Researcher: The target is a ubiquinol-cytochrome c chaperone domain-containing protein from an unclassified Candidatus Pelagibacter: MFFHKKKLDKMDSLYSKLVLLSRKKYLYIDFKIPDNLSSRIYIIFIYTSFILINLKGKSEKAKILSQDIFDSMFKQIEIHLREIGMGDVSINKKMKKLIKLFYNILLKCENFENIKETEIKVLFKELFYSNSEGLNAELSALIHHINKFKFFAINLSLNNIEDGDINFEN

The starting minibinder has 75 residues: SSKNFYLLPRLGFKFWQLITGPDNPEEREKQIKMISKLLKEFKRIAKELDDDDKEIFEFLDDFIIKVYNKAKKNN

Predicted starting complex, target first:
């Protein structure tokens, strides 16, 4: 128990930095993503997915770090939902939906270069533009932005990730 | 509460790490044994699930199959 809590607290730096990245104004102004909690969680899922993909197969330390990142992300989301006043039953229902969505996002990000561009566009439209038309330029710009983050994440070291030293600029 | 909630999703993530990791022929037998161990644990937990948790179990089971099939095709 003590070592689990200590490791989760250590990953709070990474999660906090990802929250800050998800709040950058250009996401909502330039890409016209709706500025709400769900959109911020989806962006965190996408960023986290590329970090986890970068850690695959690197070492036993990276494997342990990946599990800690996964655990901390969902723990912190649950804490946030409780802080905004959501009850236990609603939180459990929401967290199950978010876990399923995260795994779908993770698979799409893992095959980002190999899947048809139309599959990525369908996913991002569903996540961010479900009630909107005529946002094709914004969708293309978002895909370009995510591809930039993918290449940034490839260059992150284990220490960068552990310390939350992820200084991504659009 | 947080421990019980994440037990199945955490196993699903372990499958993803193991199955989608680099395919090393020299470690393939070890990898197969680890996959088998994780599948036994997954099925053991499934026998103890409430009806409310069966939906997430079925999703994760489908996810594992998808990941495994993609890994086989890329070999």
């Amino acid at each position: 128990m003590f070592f689990h809590k200590k490791k989760l607290d250590k990953m709070d730096s990474l999660y906090s930095k990802l929250v800050l990245l998800s709040r950058k104004k250009y996401l909502y102004i330039d890409f016209k993503i709706p500025d709400n909690l769900s959109s911020r969680i989806y962006i965190i899922f996408i960023y986290t997915s590329f970090i986890l993909i970068n850690l695959k197969g690197k070492s036993e330390k990276a494997k342990i770090l990946s599990q800690d990142i996964f655990d901390s992300m969902f723990k912190q989301i649950e804490i946030h939902l409780r802080e905004i006043g959501m009850g236990d039953v609603s939180i459990n229902k929401k967290m199950k939906k978010l876990i399923k969505l995260f795994y779908n996002i993770l698979l799409k990000c893992e095959n980002f270069e190999n899947i048809k561009e139309t599959e990525i566009k369908v996913l991002f439209k569903e996540l961010f533009y479900s009630n909107s038309e005529g946002l094709n330029a914004e969708l293309s710009a978002l895909i370009h932005h995510i591809n930039k983050f993918k290449f940034f994440a490839i260059n992150l070291s284990l220490n960068n990730i552990e310390d939350g030293d992820i200084n991504f600029e659009n | 509460s947080s421990k019980n909630f994440y037990l199945l999703p955490r196993l699903g993530f372990k499958f993803w790490q193991l199955i989608t990791g680099p395919d090393n022929p020299e470690e393939r037998e070890k990898q197969i044994k680890m996959i088998s161990k994780l599948l036994k644990e997954f099925k053991r937990i499934a026998k103890e699930l409430d009806d409310d948790d069966k939906e997430i179990f079925e999703f994760l089971d489908d996810f594992i199959i998808k990941v495994y099939n993609k890994a086989k095709k890329n070999n």

Where does it sit?

Modeller: Its first and third helices lie against a mostly helical target surface, where L52, F70, I99, Y103, L106 and L107 are bordered by charged residues such as K56, D71, K96, K100 and E110. All structures and binding effects here are computed rather than measured, and may be mistaken.

Researcher: Binder E55, in helix 3, forms a salt bridge with target K100. If I introduce E55D, does binding go down?

Modeller: No, it is predicted to hold steady. The shorter aspartate still reaches K100, so either acid seems to serve. The starting design remains the parent, the best so far, on which each replacement is made.

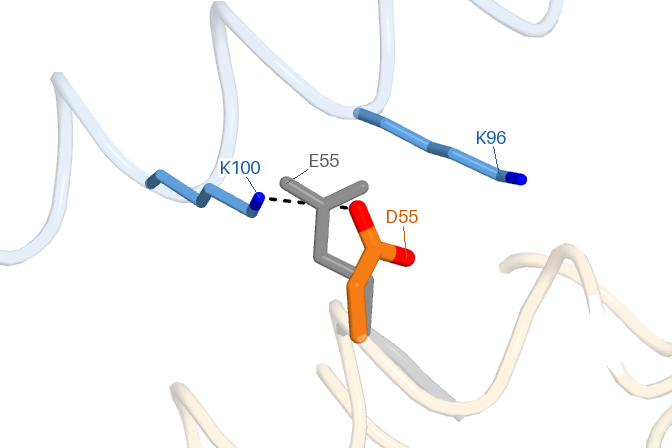
E55D near target K96 and K100, with the old side chain gray, the new one orange and target residues blue. These views use one predicted model apiece and draw its polar contacts as dashes; only those that persist from model to model count as bonds in the text.

Researcher: Binder W16, in helix 1, rests against target L52, I53, K56, L106 and E110, and hydrogen-bonds to E110. Does W16M bring stronger binding than the parent's?

Modeller: No, predicted binding weakens. Methionine touches target Y103 and L106 but gives up the other contacts. A slim, flexible chain probably cannot replace the broad indole ring and its hydrogen-bond donor.

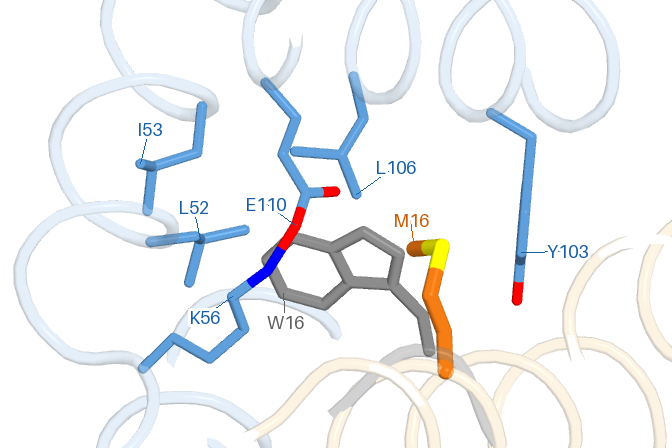
W16M among target L52, I53, K56, Y103, L106 and E110.

Researcher: Binder F13, in helix 1, contacts target L52, S66, Q67 and F70, with a backbone hydrogen bond to Y103. I need a binder at least as good as the parent. Does F13Q clear that bar?

Modeller: Yes, it matches the parent in the predictions, though a tie is not carried forward. Glutamine keeps only the F70 contact and the backbone bond, suggesting that the ring's wider packing is dispensable.

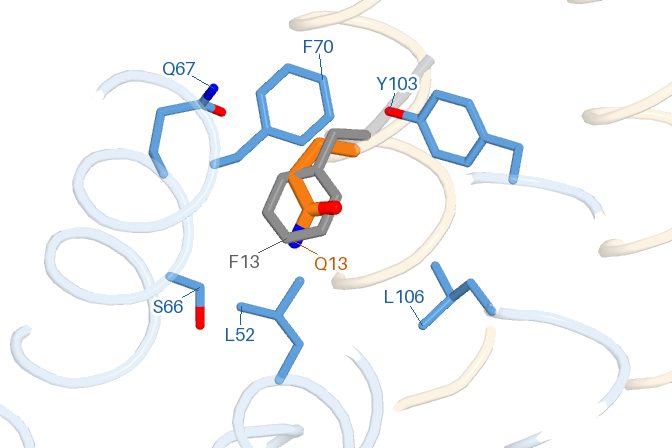
F13Q among target L52, S66, Q67, F70 and Y103.

Researcher: Binder R10, in helix 1, lies against target F70 and forms a salt bridge with D71. If I make R10K, does binding drop?

Modeller: No, modelled binding stays about level. Lysine leaves F70 but, being positive too, preserves the bridge.

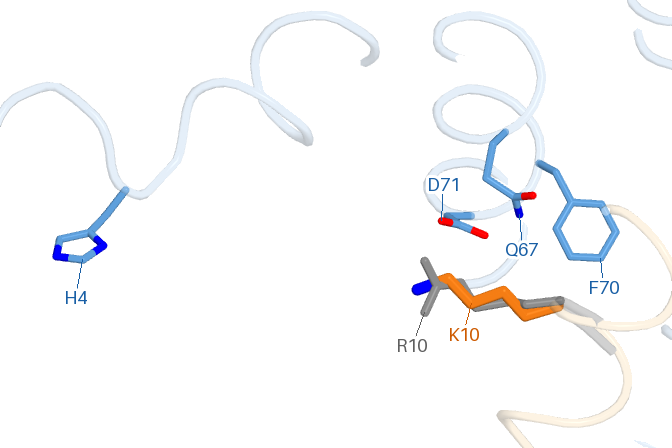
R10K beside target Q67, F70 and D71.

Researcher: Binder F5, early in helix 1, leans on target M95, K96 and I99. Does F5Q strengthen binding?

Modeller: No, it is expected to match the parent. Glutamine only grazes target E78, N92, M95 and I99, so the ring's packing here apparently contributes little.

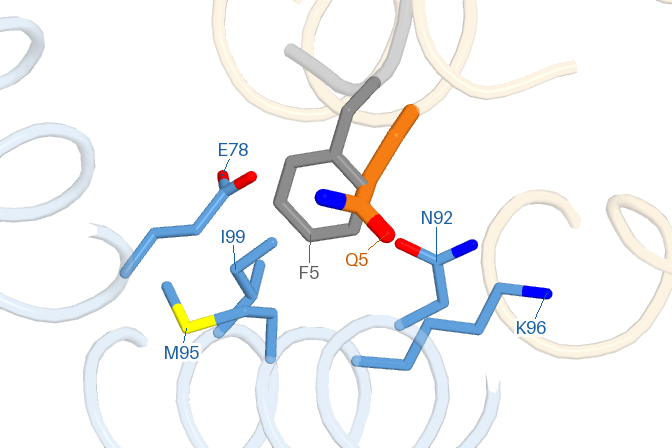
F5Q near target E78, N92, M95, K96 and I99.

Researcher: Binder F63, in helix 3, sits against target Y103 and L107. Is the F63D design at least as good as the parent?

Modeller: No, its predicted binding falls short. Aspartate makes no lasting target contact. The likely cause is the loss of a large nonpolar ring over that hydrophobic patch, which a short, charged group cannot cover.

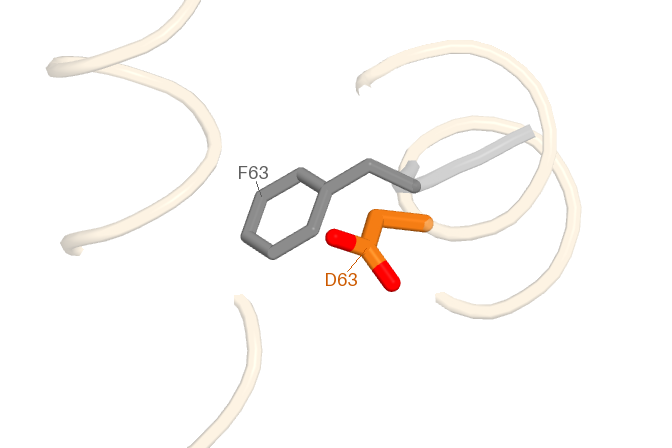
F63D, with the old binder laid onto the new pose.

Researcher: Back to binder W16, with its packing around target L52, I53 and L106 and its hydrogen bond to E110. If I introduce W16R, does binding go down?

Modeller: Yes, it is predicted to drop. Arginine touches L106 and forms a salt bridge with E110, but brings its positive charge close to target K56. Like methionine, it loses L52 and I53, so missing ring packing is the probable shared cause, perhaps with repulsion added here.

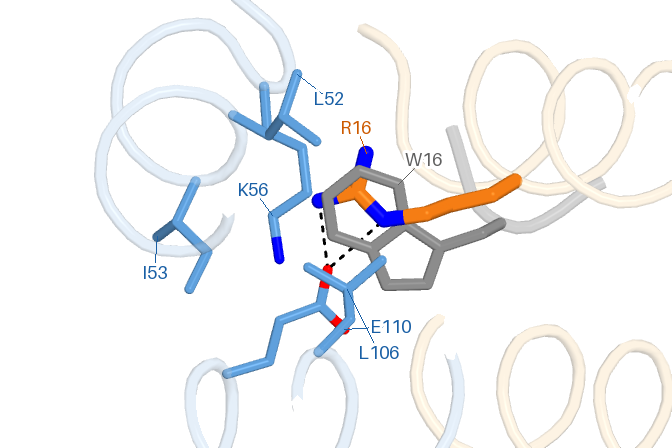
W16R among target L52, I53, K56, L106 and E110.

Researcher: Binder K3, near the start of helix 1, has no consistent target contact. Does K3W give stronger binding?

Modeller: No, computed binding matches the parent's. Tryptophan finds no stable partner either, so its extra surface seems to go unused.

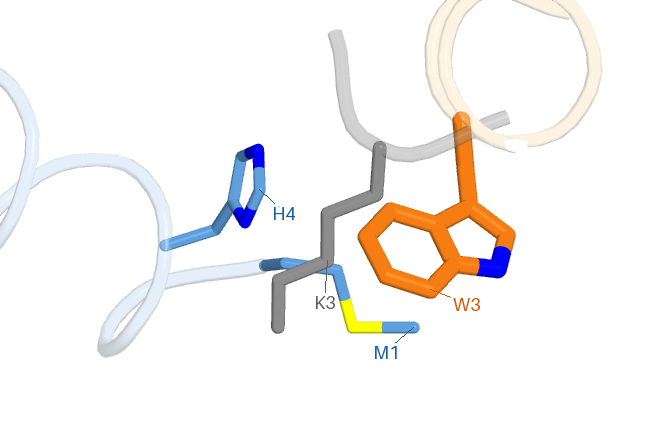
K3W near target M1 and H4.

Researcher: Binder Q17, in helix 1, hydrogen-bonds to the backbone of target K63. I need to at least equal the parent. Does Q17H manage that?

Modeller: No, it falls short in the predictions. Histidine touches target K56, K63 and S66 and hydrogen-bonds to S66, but the backbone bond is gone. Glutamine's reach and flexibility may suit that bond, and the added contacts evidently do not compensate.

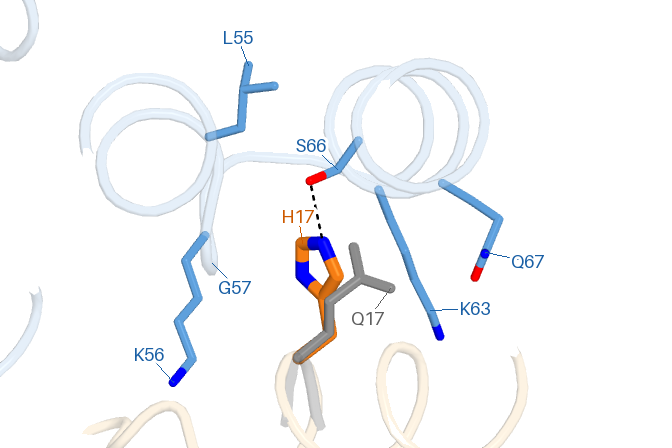
Q17H near target K56, K63, S66 and Q67.

Researcher: If I instead make K3Q, at that binder position without a regular partner, does binding fall?

Modeller: No, it is expected to hold. Glutamine also stays unengaged, consistent with this position caring little about charge or size.

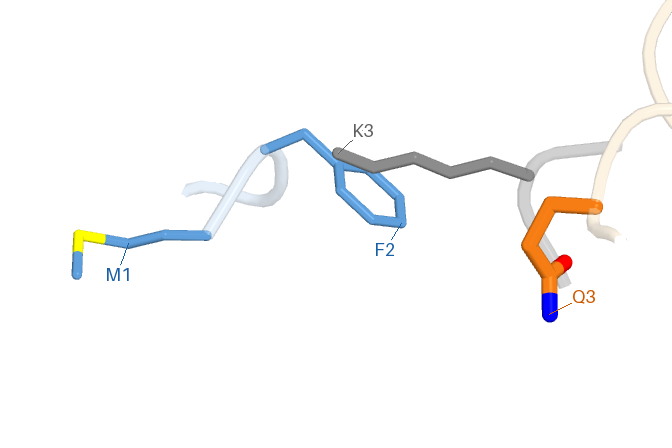
K3Q near target M1 and F2.

Researcher: R10A trims the binder side chain that contacts target F70 and pairs with D71. Does stronger binding result?

Modeller: No, predicted binding is about the same. Alanine merely brushes target Q67, F70 and D71. The salt bridge therefore looks optional, perhaps because pairing the charges barely repays the cost of taking them out of water.

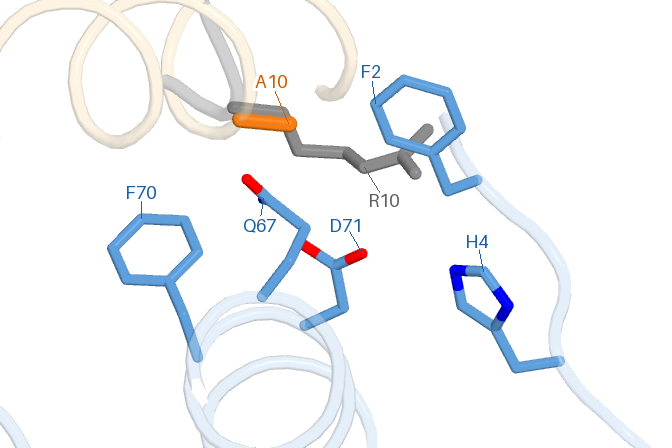
R10A beside target Q67, F70 and D71.

Researcher: Binder P9, in helix 1, touches target F70 and I99 and has a backbone hydrogen bond to Y103. Does P9F meet the parent's standard?

Modeller: Yes, and it is predicted to surpass it. Phenylalanine keeps the backbone bond and lies against target I99, K100 and Y103. Other contacts shift too, with binder F13 now packing against target Y103 and binder K3 pairing with target E78. The ring probably covers this nonpolar surface more fully, and removing proline may also help the helix. This design becomes the parent.

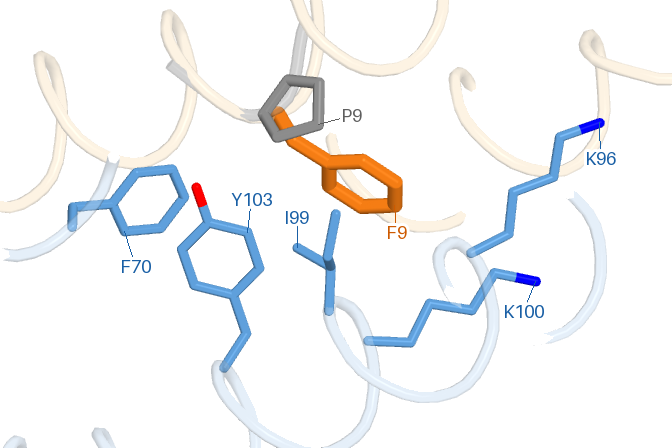
P9F among target F70, K96, I99, K100 and Y103.

Researcher: Binder S2, at the tip of helix 1, makes no lasting target contact. If I add S2Y, does binding go down?

Modeller: No, modelled binding holds steady. Tyrosine rests on target E78 and N92 and hydrogen-bonds to E78, but these contacts may be too exposed to matter. The parent keeps serine.

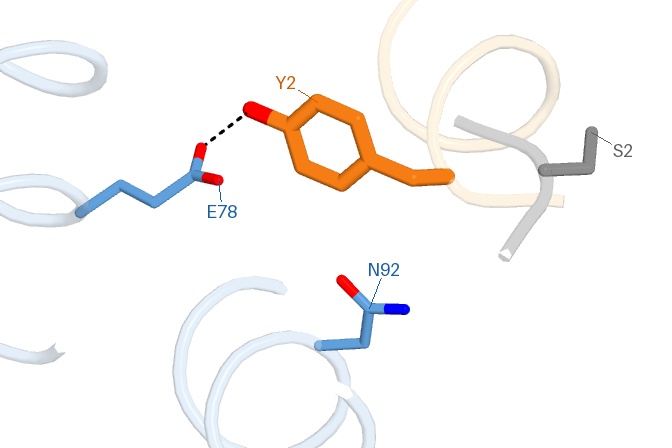
S2Y near target E78 and N92.

Researcher: Binder F63 still covers target Y103 and L107. Does F63A bring stronger binding than this parent's?

Modeller: No, predicted binding weakens greatly. Alanine loses hold of the target, while binder F59 loses its packing against target K100, and binder L60 against target Y103. Since both aspartate and uncharged alanine do poorly, the missing ring is the likely problem, and it may help seat this stretch of helix 3.

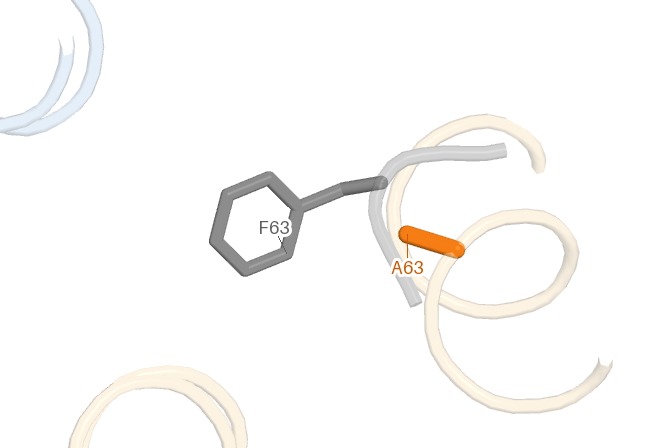
F63A, with the old binder laid onto the new pose.

Researcher: Binder K70, late in helix 3, hydrogen-bonds to the backbone of target L107. I need something no worse than the parent. Does K70V qualify?

Modeller: Yes, its computed binding is better. Valine trades that bond for packing against target E110. A compact side chain may settle against the glutamate's carbon atoms at less cost than ordering a long, flexible lysine. K70V joins P9F in the parent.

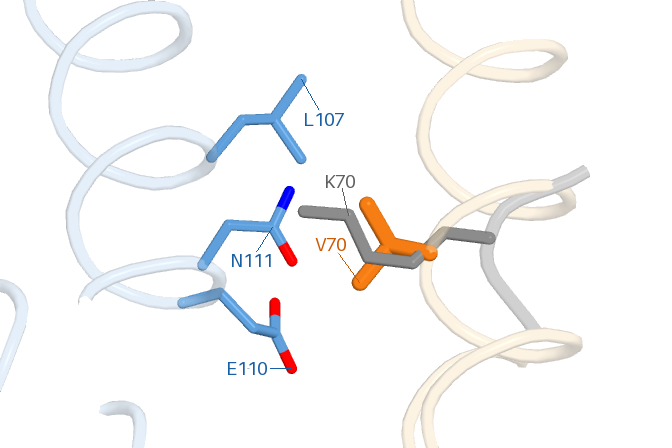
K70V near target L107, E110 and N111.

Researcher: Binder V67, a turn earlier, only skims target L107. If I introduce V67L, does binding drop?

Modeller: No, it is predicted to rise. Leucine also only skims L107, and binder F9 gains a contact with target K96. These contacts do not clearly explain the gain. V67L is carried into the parent.

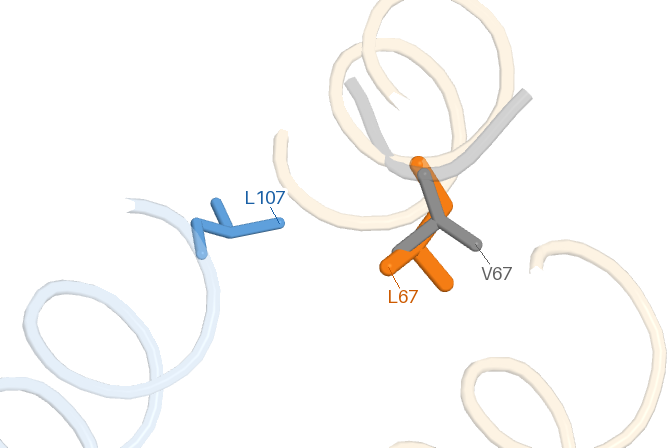
V67L beside target L107.

Researcher: Binder G21, in the loop after helix 1, hardly touches target K56. Does G21A strengthen binding?

Modeller: No, predicted binding matches the parent's. Alanine makes the same glancing contact, so its methyl group seems to add little, and glycine stays.

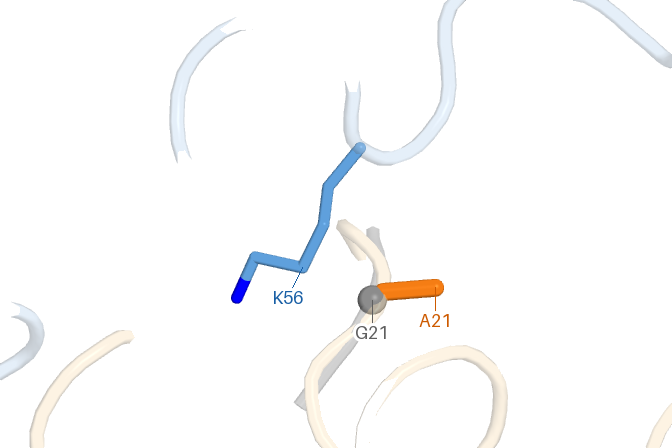
G21A beside target K56.

Researcher: Which design comes out best overall?

Modeller: The one with P9F, K70V and V67L, which is predicted to bind far better than the start and has a confidently modelled interface: SSKNFYLLFRLGFKFWQLITGPDNPEEREKQIKMISKLLKEFKRIAKELDDDDKEIFEFLDDFIIKLYNVAKKNN

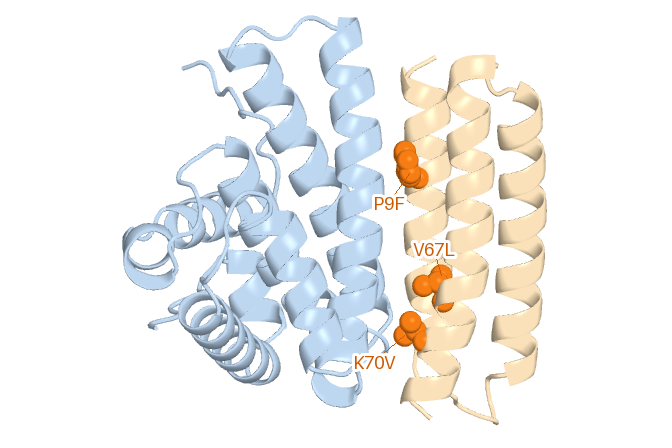
The final complex, with the target pale blue, the binder pale orange and the P9F, K70V and V67L side chains as orange spheres.

Researcher: So what does this target want from a binder?

Modeller: The predictions favor large aromatic side chains at three binder positions: F9 against target I99, K100 and Y103; W16 against target L52, I53 and L106, with a hydrogen bond to E110; and F63 over target Y103 and L107. They also favor binder Q17 reaching the backbone of target K63, leucine at binder position 67, and a compact valine at binder position 70 beside target E110.

They argue against small or charged residues at binder position 63, methionine or arginine at 16, and histidine at 17. Binder positions 2, 3, 5, 10, 13, 21 and 55 tolerate the replacements tried, each on its own, so a visible salt bridge or an extra contact need not mean stronger predicted binding.